# Fitting a minibinder to an archaeal RCK domain protein

How does a small helical protein cover a surface where oily and charged side chains lie side by side? Burying leucine and phenylalanine is generally favorable, but neighboring aspartate, glutamate and lysine need either water or a polar partner. The target, an RCK N-terminal domain-containing protein from Archaea, poses this problem.

Target sequence: MARGLSLEGHVIVCGYGTVGQKVIDVLYEHSVRFVVIELDPKKVEHLKELGYNVIEGDATFSKVLKSAGIDNAKAIAVVMDDDAKNLFTVLAAHDINKHLFIAARANDEFVREKLIEAGADYIVMPQRAASKEIVSELLKTKA

Starting binder, 86 residues: SKEEEKDLIILLSKISEIYELMYEYFEKGMKKGLEEKFFEFLEKNFNKKQKKFFTETFKLMKDMAKDGYAEQIANILKDVKEGFKP

Backbone model:
Amino acid sequence: MARGLSLEGHVIVCGYGTVGQKVIDVLYEHSVRFVVIELDPKKVEHLKELGYNVIEGDATFSKVLKSAGIDNAKAIAVVMDDDAKNLFTVLAAHDINKHLFIAARANDEFVREKLIEAGADYIVMPQRAASKEIVSELLKTKA
Amino acid sequence: SKEEEKDLIILLSKISEIYELMYEYFEKGMKKGLEEKFFEFLEKNFNKKQKKFFTETFKLMKDMAKDGYAEQIANILKDVKEGFKP
């Protein structure tokens, strides 16, 4: 649904990359209202073809976040591939809405610490989580 | 209104300039004189809440740049400053 009506209690998803696509799939499966912010026009076109609400823009801009209804959103998932963009976006999102639940992607521990300092409430480290699962299984062979 | 539009243009220009000063700082090797320019402009042009935001942003950007993200920071700032030009 690509309309200009105000959204309330929705989830904002920043980035339609590897993590963002999976986040969106799960939100859709659970009938959660969401809007996607994406900069790449080809990805924006694809999201529109799927019938999703999408804002074409750079999530690091406060103007774009406001267009996505951040003042009334329940949560934001800052899951772009670029750690520095994610940091900028968390800084902007937290500044606009102090009560927003902010989940963010970090590619390493240093970035995780900076995202927490910027105001993120939950940090996912997808490659670290996968690596821990693999090692856990490997260690079971030492009986 | 036209008066609200003028106020918005002025604000966007100030935001564009503060990000330009950040970009210059990181592009030219994080020199003390450029940091001083940043804080002088910040003190003269923004309210307490805005000053807190830009100070925190600048500190975190410095931390990132020192940990190997300097090029990414500069590239983001290059784009961000252009997005606020009136």

All structures and outcomes here are computed, not measured, with each effect judged by comparing predicted interfaces. Every step mutates the reference, the best binder so far, which is initially the starting design.

## 1. p.Gln72Tyr

Binder Gln72, on helix 4, grazes target Asp82 and Ala84. Is p.Gln72Tyr better than the reference, worse, or tied?

Worse, in the prediction, so the reference stands. The variant cannot be placed reliably on the target, which leaves the cause open; a bulky ring may fit poorly here.

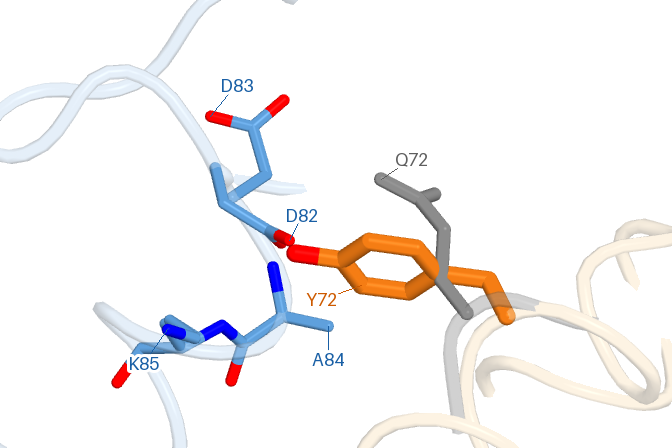
Binder p.Gln72Tyr laid onto the reference pose, with the old side chain gray, the new one orange, and target Asp82, Asp83, Ala84 and Lys85 blue. In every panel, a dashed line is a polar contact in that particular model; the text counts only contacts that most of the models share.

## 2. p.Asp79Leu and p.Val80Ala

On binder helix 4, Asp79 brushes target Phe61 and Val80 rests against it. Is combining p.Asp79Leu with p.Val80Ala likely to harm binding?

Yes, harm is predicted, and neither is kept. No dependable pose emerges. Alanine may cover too little of the ring, but the two mutations cannot be judged separately.

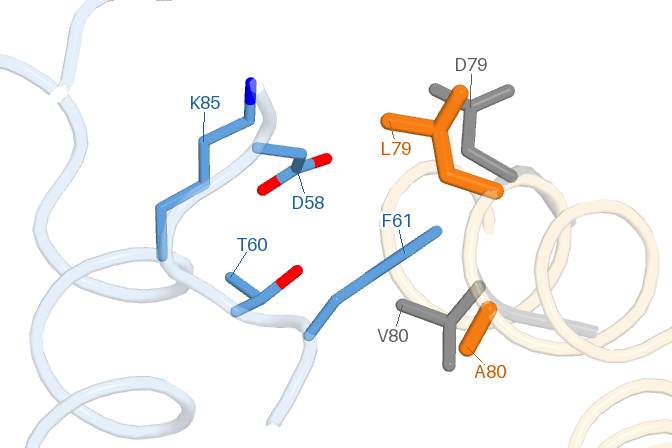
Binder p.Asp79Leu and p.Val80Ala on the reference pose, near target Asp58, Thr60, Phe61 and Lys85.

## 3. p.Gln72Arg

Binder Gln72 lightly touches target Asp82 and Ala84. With p.Gln72Arg, is binding tightened or loosened?

Loosened, by the look of the model, and glutamine stays. The binder's placement is uncertain. Arginine could in principle pair with an aspartate, but its loss alongside tyrosine's suggests that larger side chains are unwelcome.

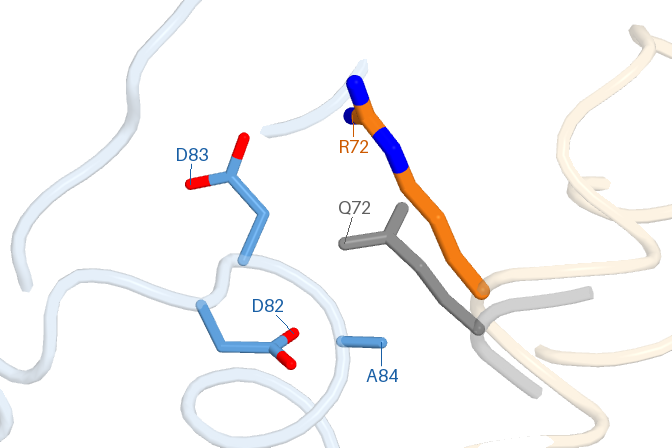
Binder p.Gln72Arg on the reference pose, near target Asp82, Asp83 and Ala84.

## 4. p.Leu60Phe

Binder Leu60, on helix 3, nestles against target Leu91, Glu117 and Ala118. Does p.Leu60Phe improve recognition of the target?

No, predicted recognition worsens, and leucine remains. The new contacts cannot be trusted. Since both residues are hydrophobic, size or shape is the likelier difficulty.

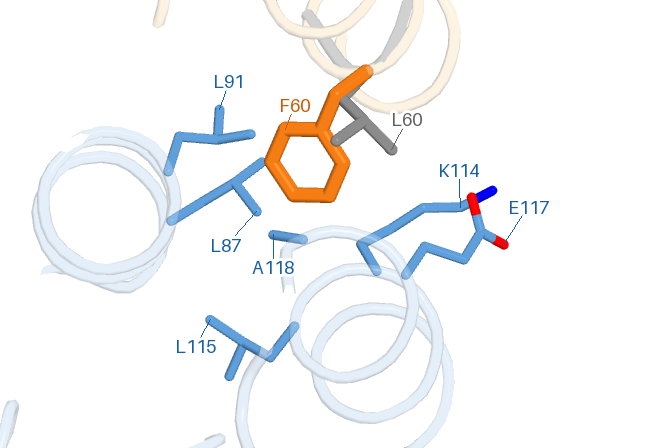
Binder p.Leu60Phe on the reference pose, among target Leu87, Leu91, Glu117 and Ala118.

## 5. p.Leu60Tyr

The same binder leucine, against target Leu91, Glu117 and Ala118, now becomes tyrosine. What verdict describes the predicted binding consequence of p.Leu60Tyr?

Decline. The reference is unchanged, and the variant finds no convincing pose. Both aromatic results suggest a space that suits branched leucine better than a rigid ring.

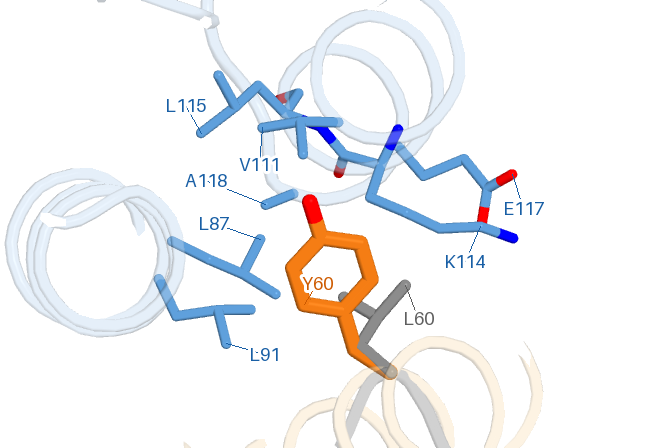
Binder p.Leu60Tyr on the reference pose, among target Leu87, Leu91, Lys114 and Ala118.

## 6. p.Thr57Ile

Binder Thr57, on helix 3, leans on target Leu91. Should p.Thr57Ile be tagged better, worse or a tie?

Worse, as computed, so threonine stays. Without a reliable complex, contacts cannot explain this. Isoleucine is oilier, but its extra bulk or missing hydroxyl may outweigh that.

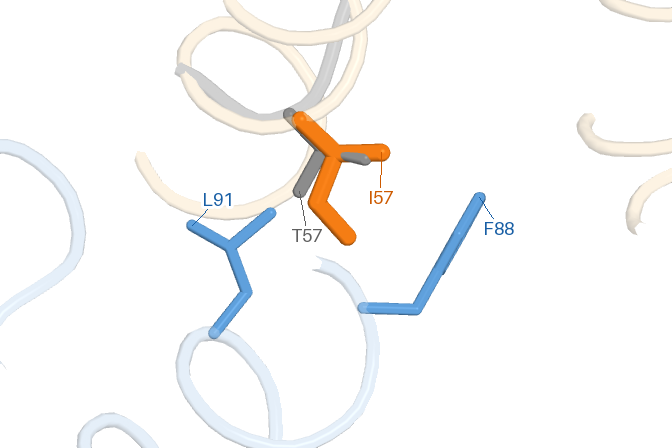
Binder p.Thr57Ile on the reference pose, beside target Phe88 and Leu91.

## 7. p.Leu77Asn

Binder Leu77, on helix 4, only just reaches target Phe88. Is p.Leu77Asn likely to harm binding?

Yes, it is predicted to, and it is dropped. The bound arrangement is unresolved. Asparagine is polar and a poorer helix former, so it may disturb either the interface or the helix.

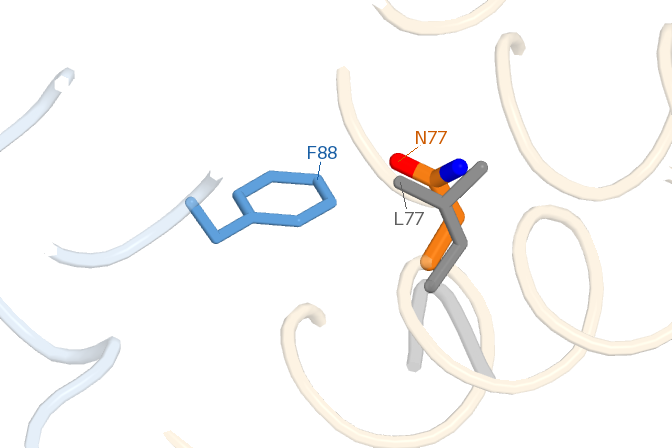
Binder p.Leu77Asn on the reference pose, beside target Phe88.

## 8. p.Asp63Asn

Binder Asp63, on helix 3, lies against target Lys114 and forms a salt bridge with it, near the like charge of target Glu117. Does p.Asp63Asn tighten or loosen binding?

It loosens predicted binding, so aspartate stays. No firm pose is available, but asparagine keeps the size while removing the charge, which points to the salt bridge as the loss.

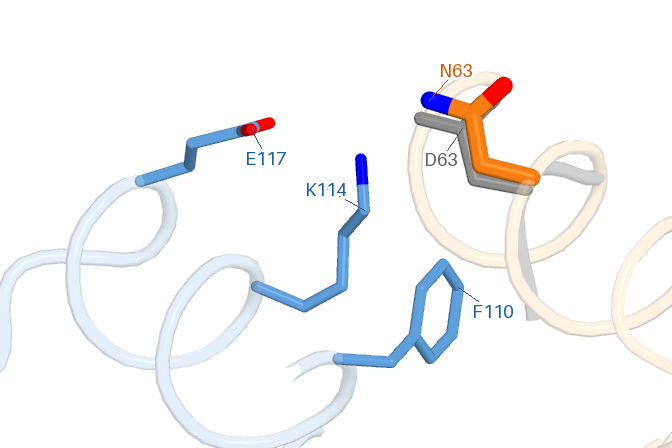
Binder p.Asp63Asn on the reference pose, near target Phe110, Lys114 and Glu117.

## 9. p.Val80Leu

Binder Val80 contacts Phe61 in a target loop. Does p.Val80Leu confer improved recognition?

Yes, predicted recognition improves greatly, and this variant becomes the reference. Leu80 reaches both target Phe61 and Phe88, while binder Tyr69 gains a hydrogen bond to target Asp83. The longer side chain probably fills space between the rings and seats helix 4 better.

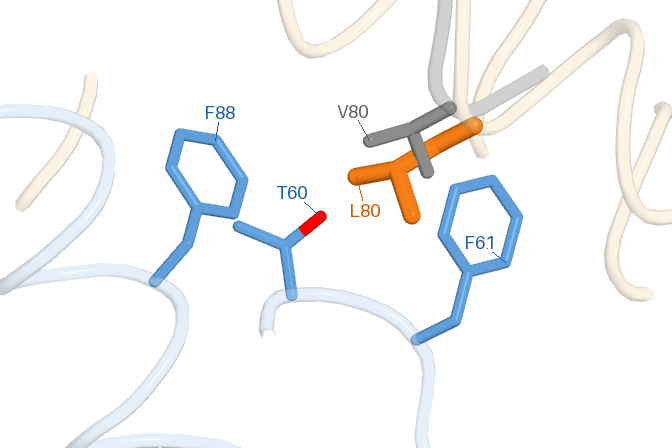
Binder p.Val80Leu with target Thr60, Phe61 and Phe88.

## 10. p.Phe84Tyr

Binder Phe84, late in helix 4, sits against target Phe61 in the reference. What does p.Phe84Tyr bring to predicted binding?

Improvement. It joins Leu80 in the reference. Tyr84 meets the same target ring, so the contacts do not explain the gain; a hydroxyl may simply suit a partly exposed position.

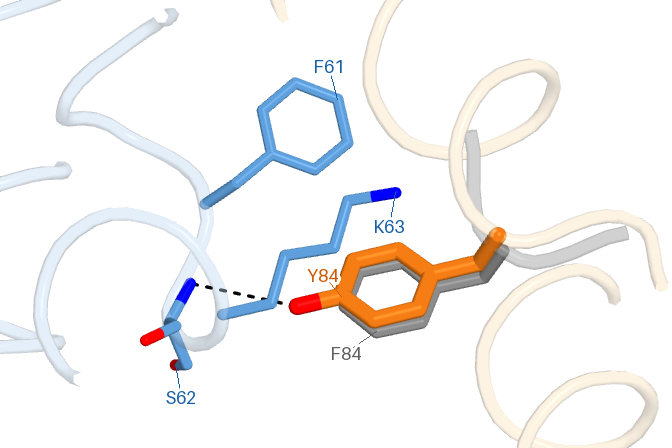
Binder p.Phe84Tyr with target Phe61, Ser62 and Lys63.

## 11. p.Glu56Lys

Binder Glu56, on helix 3, makes no consistent contact with the target. Is p.Glu56Lys better, worse or tied?

Better, by prediction, and it is carried forward. Lys56 lies along target Leu91 and Ala118 and hydrogen-bonds to the backbone of Glu117. Lysine plausibly helps twice, with its carbon chain covering nonpolar surface and its amine satisfying a carbonyl.

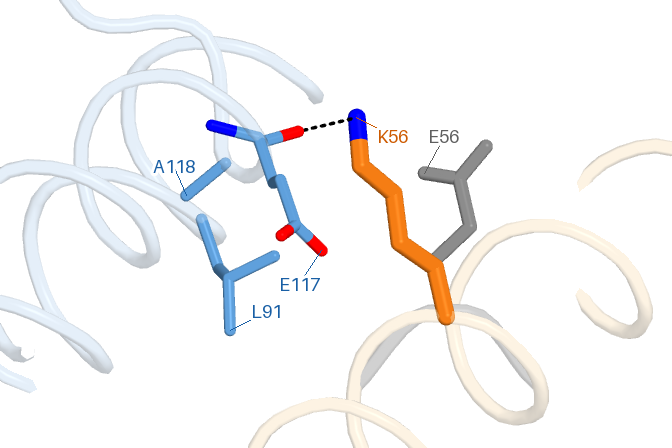
Binder p.Glu56Lys with target Leu91, Glu117 and Ala118.

## 12. p.Asp63Glu

Binder Asp63 pairs with target Lys114, close to target Glu117. Is p.Asp63Glu likely to be harmful?

No, it is predicted to be about neutral, and the reference keeps aspartate. Glu63 preserves the packing, the salt bridge and the nearby like charge, while binder Lys59 no longer sits close to target Lys114. Charge seems to matter more here than length.

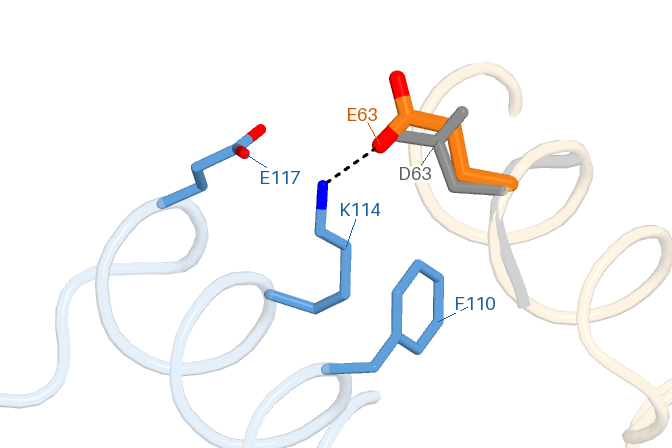
Binder p.Asp63Glu with target Phe110, Lys114 and Glu117.

## 13. p.Met64Tyr

Binder Met64, on helix 3, fits among target Ala84, Leu87, Phe110, Val111 and Lys114. With p.Met64Tyr, is binding tightened or loosened?

Sharply loosened, in the model, so methionine stays. Tyr64 retains target Ala84, Leu87 and Phe110 but loses Val111 and Lys114. Binder Thr57 also leaves target Phe88, and binder Tyr69 loses target Val111 and its hydrogen bond to Asp83. A stiff ring probably cannot follow this hollow as flexible methionine does, and so shifts its neighbors.

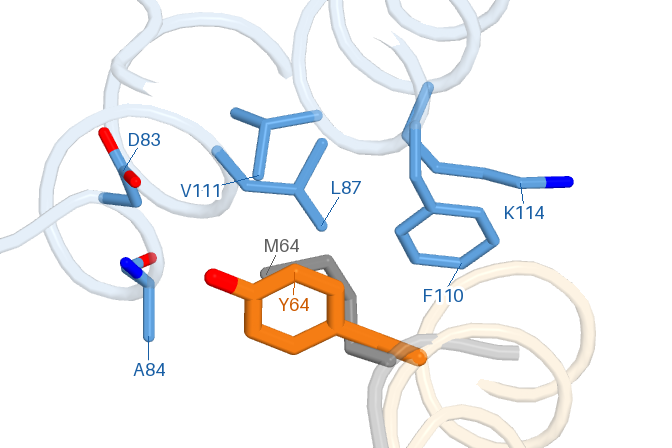
Binder p.Met64Tyr with target Ala84, Leu87, Phe110, Val111 and Lys114.

## 14. p.Asp67Gly

Binder Asp67, on helix 3, rests on target Phe110 near the similarly charged target Asp108. Does p.Asp67Gly improve recognition?

No, predicted recognition is essentially unaffected, and the reference stands. Gly67 only skims target Phe110, which binder Tyr69 now contacts. Reduced repulsion and this new contact may offset the lost packing.

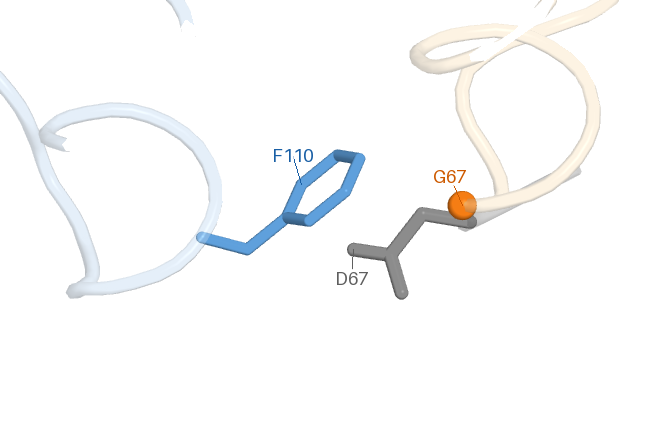
Binder p.Asp67Gly with target Phe110.

## 15. p.Leu60Lys and p.Leu80Phe

Binder Leu60 now contacts target Leu87, Leu91, Lys114, Glu117 and Ala118, while binder Leu80 spans target Phe61 and Phe88. What word describes the predicted binding consequence of p.Leu60Lys with p.Leu80Phe?

Decline, and a steep one. Both are discarded, and no trustworthy complex is obtained. A buried charge at position 60 or crowding at 80 could be responsible, but this step isolates neither.

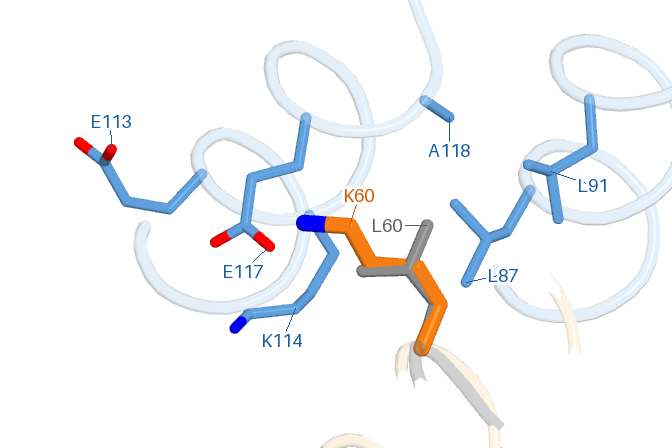
Binder p.Leu60Lys on the reference pose, among target Leu87, Leu91, Lys114 and Glu117.

## 16. p.Asp63Arg

Binder Asp63 still bridges to target Lys114, with target Glu117 nearby. Which tag fits p.Asp63Arg: better, worse or tie?

Worse by a wide predicted margin, so aspartate remains. Arg63 forms a salt bridge with target Glu117 but brings positive charge beside Lys114. Binder Lys59 parts from both, losing its own bridge, and binder Leu60 loses target Leu87. Together with asparagine and glutamate, this suggests that position 63 needs a negative charge.

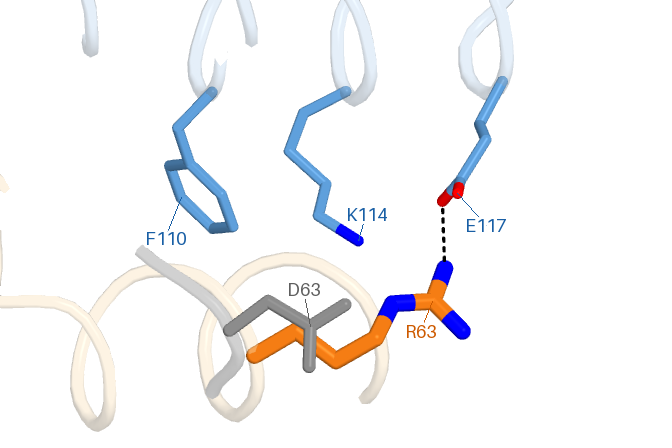
Binder p.Asp63Arg with target Phe110, Lys114 and Glu117.

## 17. p.Met61Ala and p.Asp67Lys

On binder helix 3, Met61 presses on target Leu87 and Phe88, and Asp67 meets target Phe110 near Asp108. Is p.Met61Ala with p.Asp67Lys likely to harm binding?

No, the pair is predicted to be beneficial, and both enter the reference. Ala61 scarcely reaches target Phe88, while Lys67 keeps Phe110 without placing a like charge near Asp108. Binder Met64 gains contact with target Asp83, and binder Ile73 with target Phe88. Alanine may let neighbors settle closer and lysine may ease repulsion, although removing the acid with glycine only ties. Neither mutation can be credited alone.

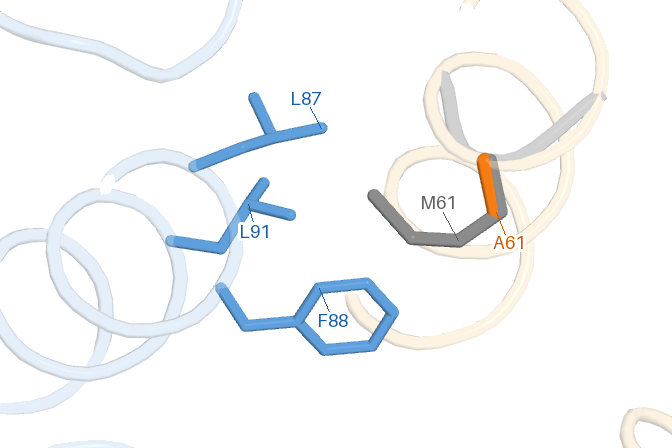
Binder p.Met61Ala with target Leu87, Phe88 and Leu91.

## What the target wants from a binder

The best design carries p.Glu56Lys, p.Met61Ala, p.Asp67Lys, p.Val80Leu and p.Phe84Tyr. It is predicted to bind far better than the start, with a confidently modelled interface.

Final binder: SKEEEKDLIILLSKISEIYELMYEYFEKGMKKGLEEKFFEFLEKNFNKKQKKFFTKTFKLAKDMAKKGYAEQIANILKDLKEGYKP

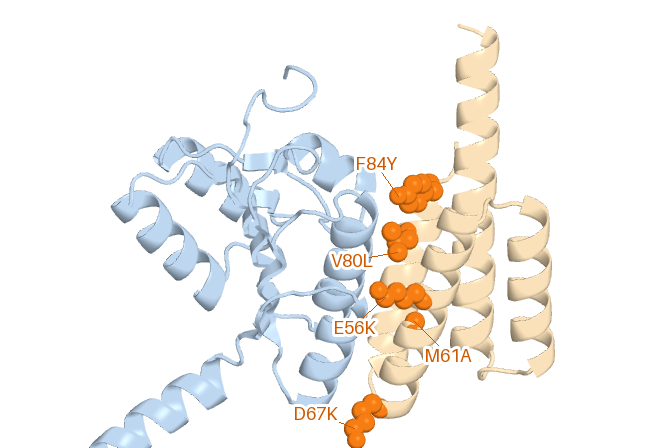
The final complex, with the target pale blue, the binder pale orange and side chains that differ from the start as orange spheres.

The predictions favor a closely fitted hydrophobic center on binder helices 3 and 4. Leucine at 60 covers target Leu87 and Leu91, flexible methionine at 64 fits among target Ala84, Phe110 and Val111, and leucine at 80 spans target Phe61 and Phe88. Binder Thr57, Ile73, Ile76 and Leu77 also gather around target Phe88, and tyrosine is preferred to phenylalanine at binder position 84.

Around that center, they favor an acid at binder position 63 for target Lys114 and lysine at 56 for the backbone of target Glu117, with binder Tyr69 hydrogen-bonding to target Asp83 and Asp108. Binder Ala61 and Lys67 are supported only as a pair.

On the binder, the predictions advise against aromatic rings at 60 or 64, a neutral or positive residue at 63, tyrosine or arginine at 72, isoleucine at 57 and asparagine at 77.